Engineer: The target is an acetyltransferase (ribosomal protein N-acetylase) from Phyllobacteriaceae: MTDETVLETPRLLLRTWRDTDLDDLVWLHSQVQASRYLSITGQPWTRDEAAGRMRGWAEEYRLHGITKLKLQRREDARFVGRAGFSMFAATGQFELGYAIAPQFWGNGYATEIAAALANFFFDRRIGDHFIAFAHVDNATSLNVLEKIGMRFQHTGPMNGLEAHVYTMRSTDPRKR

The starting minibinder is: MKIEDLTDEEKKIFLKYAVEVLEKVKDGARKELKKAFEAGSEALLAYTIMQIAENIYNNTIYEFNKEMKKRAKQ

Backbone model:
Amino acid sequence: MTDETVLETPRLLLRTWRDTDLDDLVWLHSQVQASRYLSITGQPWTRDEAAGRMRGWAEEYRLHGITKLKLQRREDARFVGRAGFSMFAATGQFELGYAIAPQFWGNGYATEIAAALANFFFDRRIGDHFIAFAHVDNATSLNVLEKIGMRFQHTGPMNGLEAHVYTMRSTDPRKR
Amino acid sequence: MKIEDLTDEEKKIFLKYAVEVLEKVKDGARKELKKAFEAGSEALLAYTIMQIAENIYNNTIYEFNKEMKKRAKQ
């Protein structure tokens, strides 16, 4: 897959994955703070799990023009995390997700990229709505969803996690 | 959790929730599997199958654990 920038913000780049990025993705999802709320056990991804997701995301990108992508800081090209949309297969809805490496927390990067992604999604007419969810105890992630203007929908199990589920529709107001 | 550690009653409860979770997701799962197959990508199909399987298993564990907590209070 050709390395390309899909979306830019003032401080961040969303780029397609290269095979050599697998180590960074494994590292990101091995951080206890980053993985704590991402699975029913709070356990890190195995290398095989990360590789499978990266391959699946590459195909989603080919089909939809968006997926969960590599997030870099513009000024120094440092790996910041991953963000984007993927199909949540159980419901057939696009799902906004992000994971920011712990050393970059507190800079507003998640809000910055999530807001830009919401605009990208509707401006490119990818779909008429998307969902996001976070563990009920993950106040930081839940605040991001509210800041970008998503609306609370319900609380329940999302892939085994007790989560607050949010939605945004093409007709909803957005913060540009 | 290890299924081998469950009693026969607990296994019946687990199976009940596995079936209920499957029924809730089957229409969405069928649609996404069909799309992945029609795209002609083995990587996407494998990813989609894995995602569906993980969802069913993890939500079943969630419902099972919730039920076991409820029964422990009785």

Analyst: All structures and effects here come from computation, with no experiment behind them.

Engineer: What does A29I+Y47Q do to the binder?

Analyst: It is far less likely to bind, by the model, and has no reliable placement. Binder Y47, in the second helix, lies against target R53 and G56 and hydrogen-bonds to W57. Glutamine probably cannot replace that broad ring, though isoleucine might also crowd target A89 and A90.

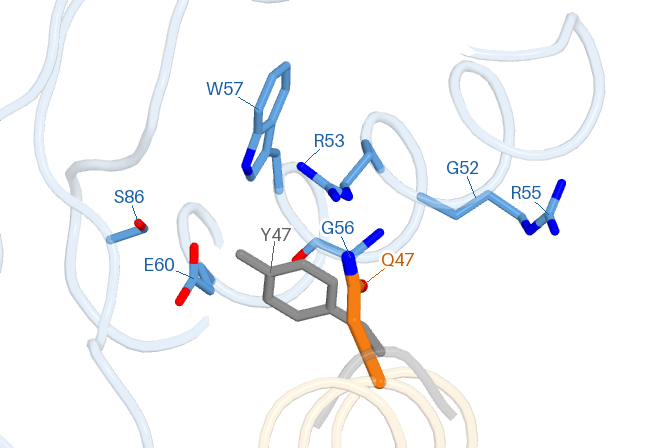
Y47Q near target R53, G56 and W57, with the old side chain gray, the new one orange and the target blue. Each close-up shows one of several predicted models, with close polar atoms joined by dashes; the discussion ignores those that don't recur across predictions.

Engineer: How about L44F+Y62N?

Analyst: That ranks far lower, with no dependable pose. Binder L44 rests on target E59, while binder Y62 covers target P157 and G160 and hydrogen-bonds to E162. Phenylalanine may be too bulky, or asparagine too short.

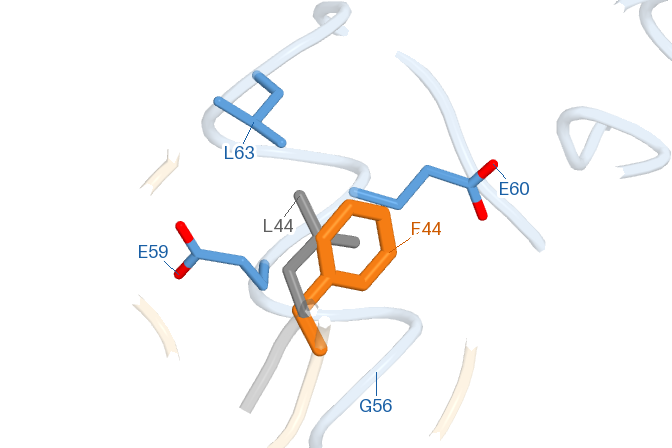
L44F beside target G56, E59 and L63.

Engineer: And E42D+N59F?

Analyst: The pair is predicted to diminish binding sharply, leaving the docking uncertain. Binder E42 has no lasting target contact, so suspicion falls on binder N59, which hydrogen-bonds to the backbone of target N159 and G160. A rigid ring may not fit that loop.

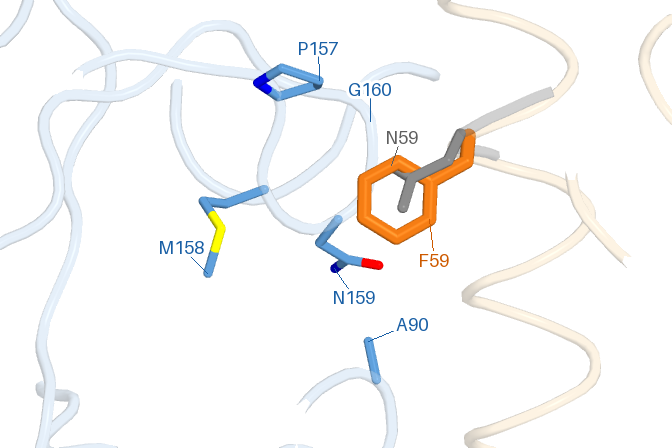
N59F beside target P157, N159 and G160.

Engineer: What happens with Q51L+N55M?

Analyst: This variant ranks lower. Binder Q51 hydrogen-bonds to the backbone of target M87, which leucine's side chain cannot do. Binder M55 still meets target A90 but loses the bond to N159, and the first helix gives up contacts too. Greasier side chains seem a poor trade here.

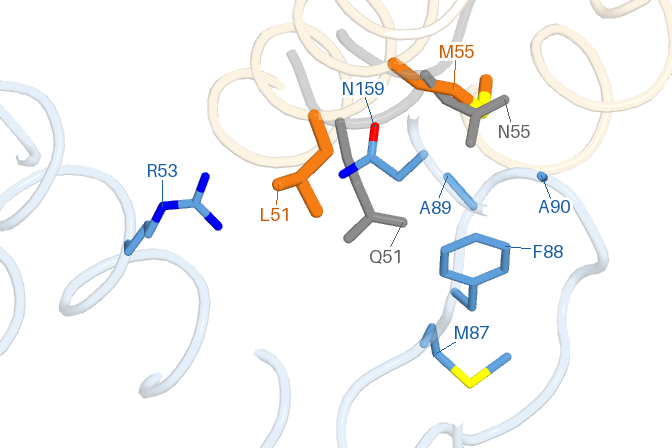
Q51L+N55M among target R53, M87, A90 and N159.

Engineer: What about E32D+E63R?

Analyst: It is predicted to boost binding and becomes the parent. In the first helix, binder E32 lies along target M87, A89 and G92, whereas the shorter aspartate hydrogen-bonds to the backbone of A90. Binder Q51 also gains a bond to target R53. Binder R63 has no persistent contact, so D32 is the likelier contributor, though it isn't isolated.

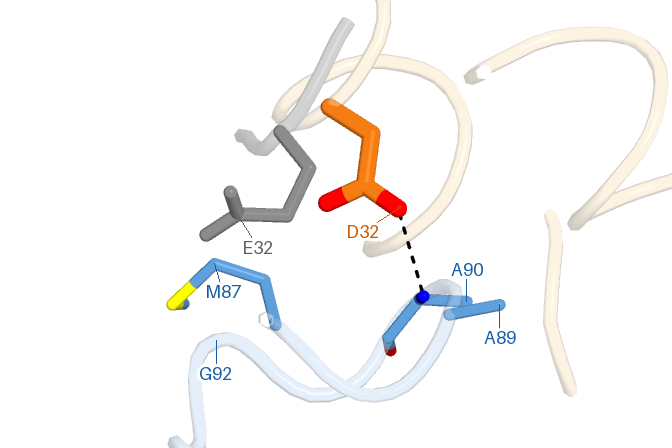
E32D beside target M87, A89, A90 and G92.

Engineer: How does D32L+N55V compare?

Analyst: By the model, it is less likely to bind. Binder L32 trades the bond to target A90 for contact with M87, A89 and G92, and binder V55 settles against target F88 and A90. Binder A29 and K31 gain hydrogen bonds, but apparently too little to offset those lost at D32 and Q51.

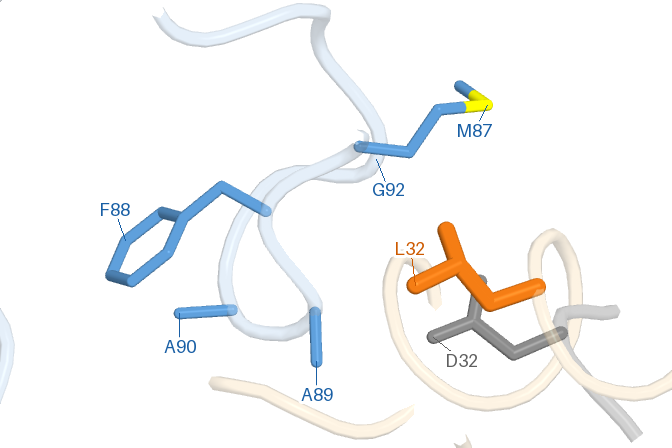
D32L beside target M87, A89, A90 and G92.

Engineer: And D32M+N55F?

Analyst: That ranks far lower, without a credible pose. Methionine gives up binder D32's hydrogen bond, and phenylalanine may overfill the spot where binder N55 just grazes target F88, A89 and N159.

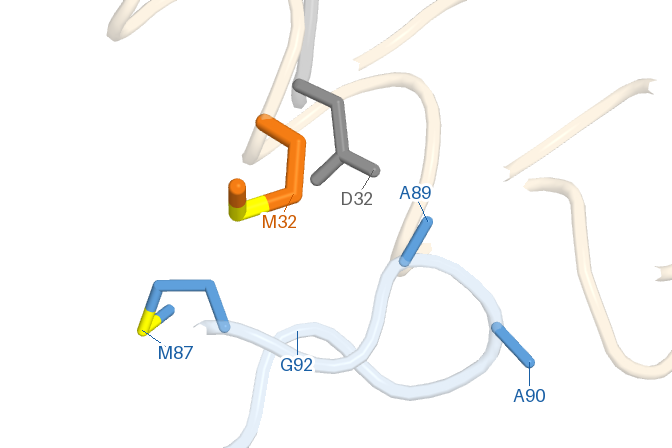
D32M near target M87, A89 and A90.

Engineer: What comes of A39E+L44R+N59L?

Analyst: Together they are predicted to diminish binding greatly, and the placement becomes unreliable. Binder A39 and L44 rest on target L63 and E59, in a helix. Long charged side chains may not suit that close fit, even with arginine beside a glutamate. Leucine also removes binder N59's bond to target G160.

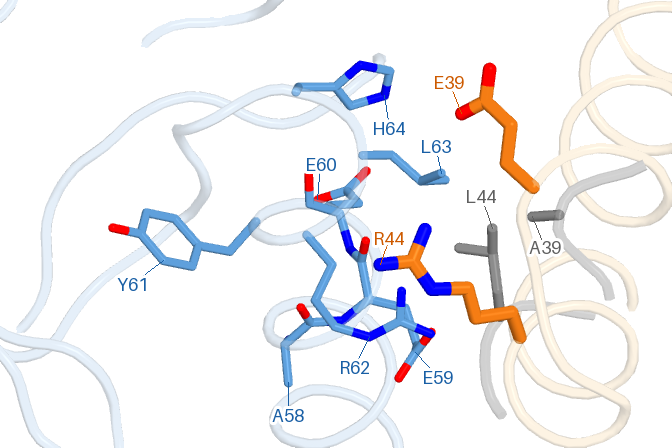
A39E+L44R overlaid on the parent's pose, near target E59, R62 and L63.

Engineer: How does N59M+R63Y fare?

Analyst: It ranks higher, and both swaps carry forward. Binder M59 loses the bond to target G160 but lies against both P157 and N159, while binder Y63 only brushes P157. So that bond is dispensable. Flexible methionine may follow the loop better than phenylalanine or leucine, though each came with other swaps.

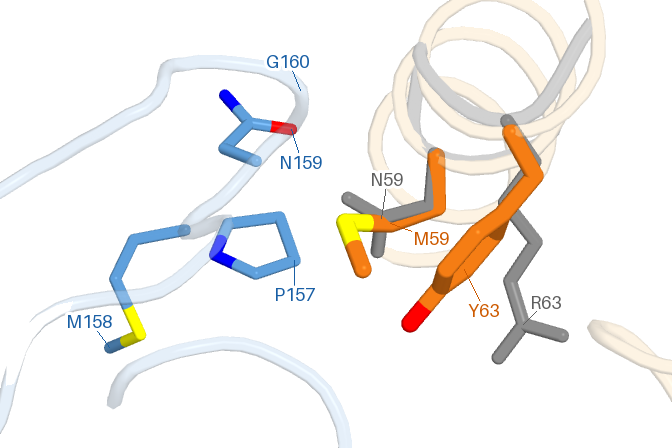
N59M+R63Y beside target P157, N159 and G160.

Engineer: What of K35I+N55V?

Analyst: The model makes it less likely to bind. Binder I35 gains only glancing contact with target L63 and M87, and binder V55 skims target A89 and N159, much as asparagine does. The contacts don't explain the drop.

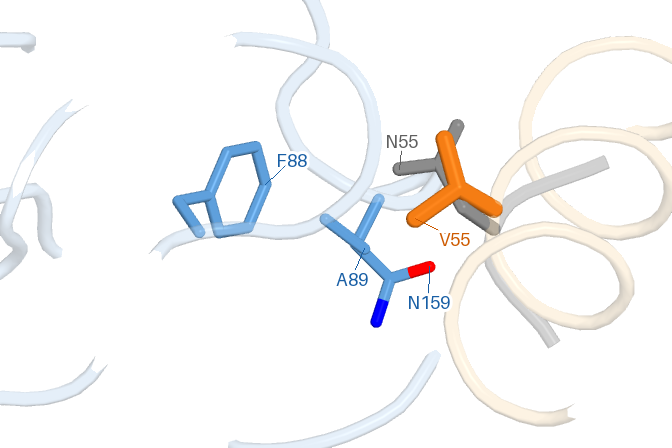
N55V near target F88, A89 and N159.

Engineer: And D8G+D32L+N55V?

Analyst: This ranks lower than the parent. Binder L32 again exchanges the bond to target A90 for nonpolar contact, V55 meets that same alanine, and binder N58 loosens against target N159. Binder G8 makes no steady contact, but glycine could weaken the first helix.

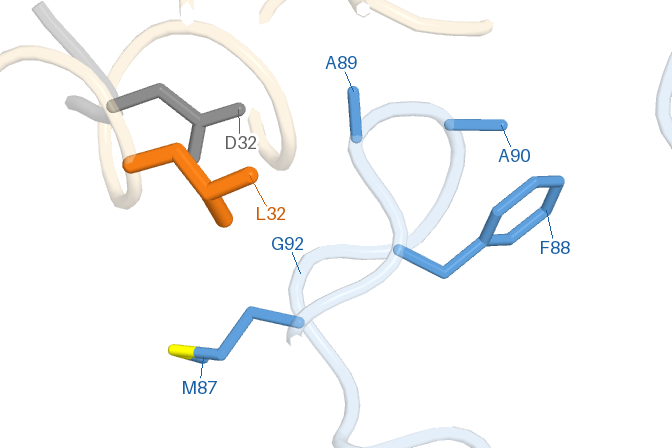
D32L near target M87, A89 and G92.

Engineer: What does E54K+Y62E do?

Analyst: It is far less likely to bind, by the model, with no trustworthy pose. Binder E54 forms a salt bridge with target R53, which lysine would repel. Replacing binder Y62 removes the ring from target P157 and brings a negative charge toward E162. Either could account for it.

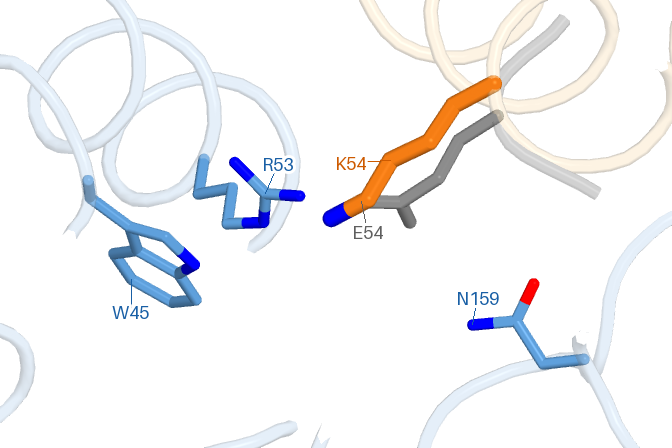
E54K overlaid on the parent's pose, near target W45, R53 and N159.

Engineer: How about D32Y+N55T?

Analyst: Those swaps are predicted to diminish binding steeply. Binder Y32 hydrogen-bonds to target E60 and lies on M87 and A89, while binder T55 meets target A90. But D32's backbone bond goes, and binder Y47 no longer presses on target W57. The large ring may shift the binder out of place.

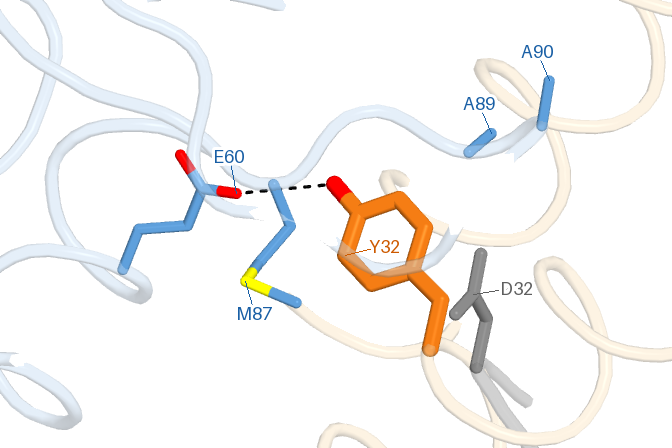
D32Y beside target E60, M87 and A89.

Engineer: And M50N+N58H+Y63F?

Analyst: The variant ranks higher and is the new parent. Like asparagine, binder H58 sits against target I40 and hydrogen-bonds to N159. Binder N50 has no steady contact, and F63 grazes target P157 as tyrosine does. Histidine may fill its site better, but the contacts show no clear cause.

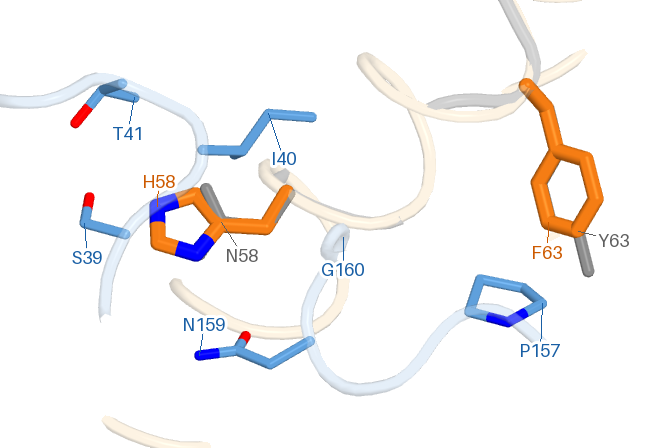
N58H+Y63F near target I40, P157 and N159.

Engineer: What about V19P+I56V+H58N?

Analyst: It is predicted to diminish binding. Binder N58 keeps histidine's contacts with target I40 and N159, and binder positions 19 and 56 have no lasting target partners. Proline may disrupt the first helix, so this doesn't establish that histidine is better.

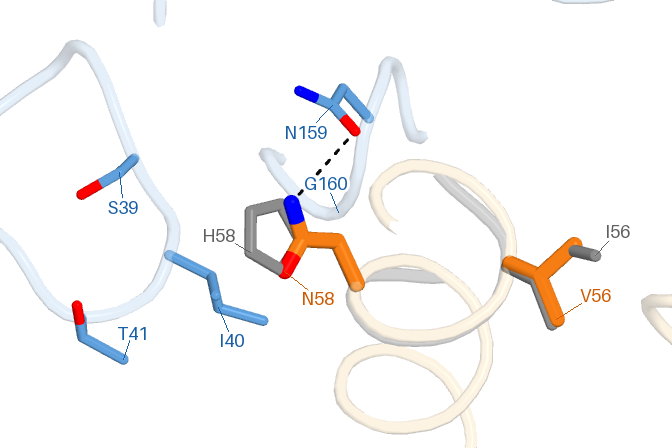
I56V+H58N near target I40, N159 and G160.

Engineer: How does K35I+N55V do on this parent?

Analyst: Here it ranks far lower. Binder I35 and V55 make only faint contacts, with target L63 and around A89 respectively, and binder D32 loses its bond to target A90. The swaps may disturb how that loop meets the binder.

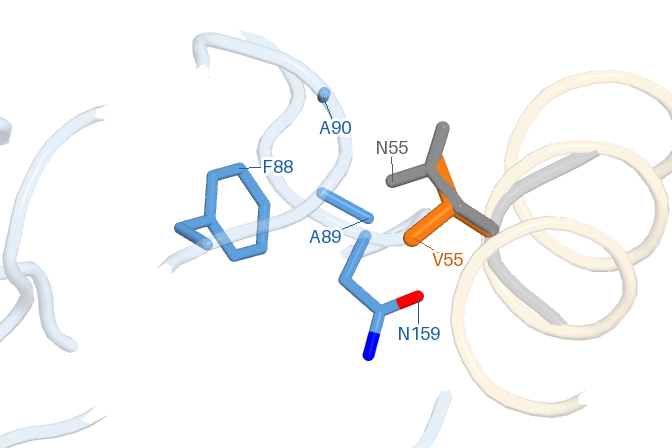
N55V beside target F88, A89, A90 and N159.

Engineer: And E54R+N55G?

Analyst: By the model, this is far less likely to bind, and no convincing pose emerges. Arginine replaces binder E54's salt bridge with a like charge facing target R53, and glycine may loosen the second helix.

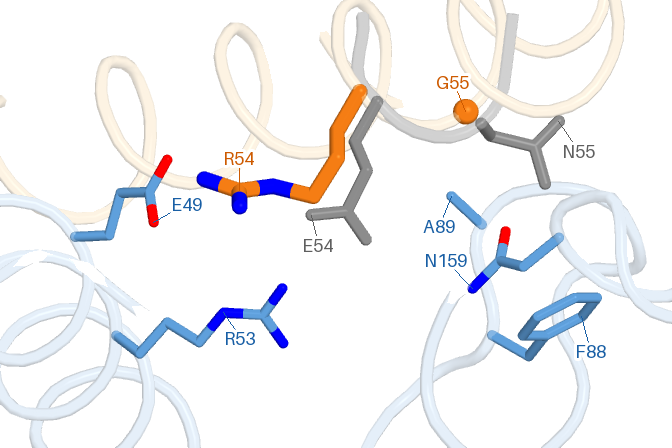
E54R+N55G near target R53, F88 and N159.

Engineer: Which design comes out best overall?

Analyst: The one carrying E32D+M50N+N58H+N59M+E63F. It ranks far higher than the start, with a confidently predicted interface: MKIEDLTDEEKKIFLKYAVEVLEKVKDGARKDLKKAFEAGSEALLAYTINQIAENIYHMTIYFFNKEMKKRAKQ

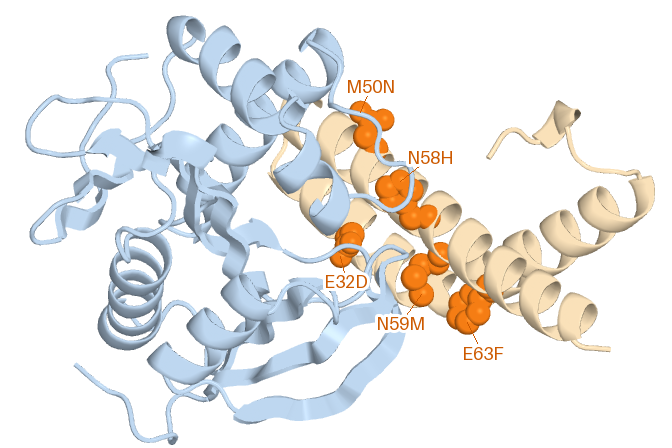
The whole final complex, with the target pale blue, the binder pale orange and side chains that differ from the start as orange spheres.

Engineer: So what does this target want from a binder?

Analyst: The predictions favor tyrosine at binder 47 against target R53, G56 and W57, tyrosine at binder 62 across target P157, G160 and E162, and an acid at binder 54 facing target R53. Binder A39, S41 and L44 fit the target helix at E59 and L63 with modest side chains.

At the target's loops, they favor a short hydrogen-bonding aspartate at binder 32 for the A90 backbone and flexible methionine at binder 59 for P157 and N159. Histidine or asparagine at binder 58 bonds to target N159 and, with binder I61, covers target I40. Binder Q51 and N55 seem best retained.

They disfavor positive charge at binder 54, loss of either tyrosine, larger hydrophobic residues at 32 and bulk at 39 or 44. Since the swaps all come in combinations, each preference remains an inference.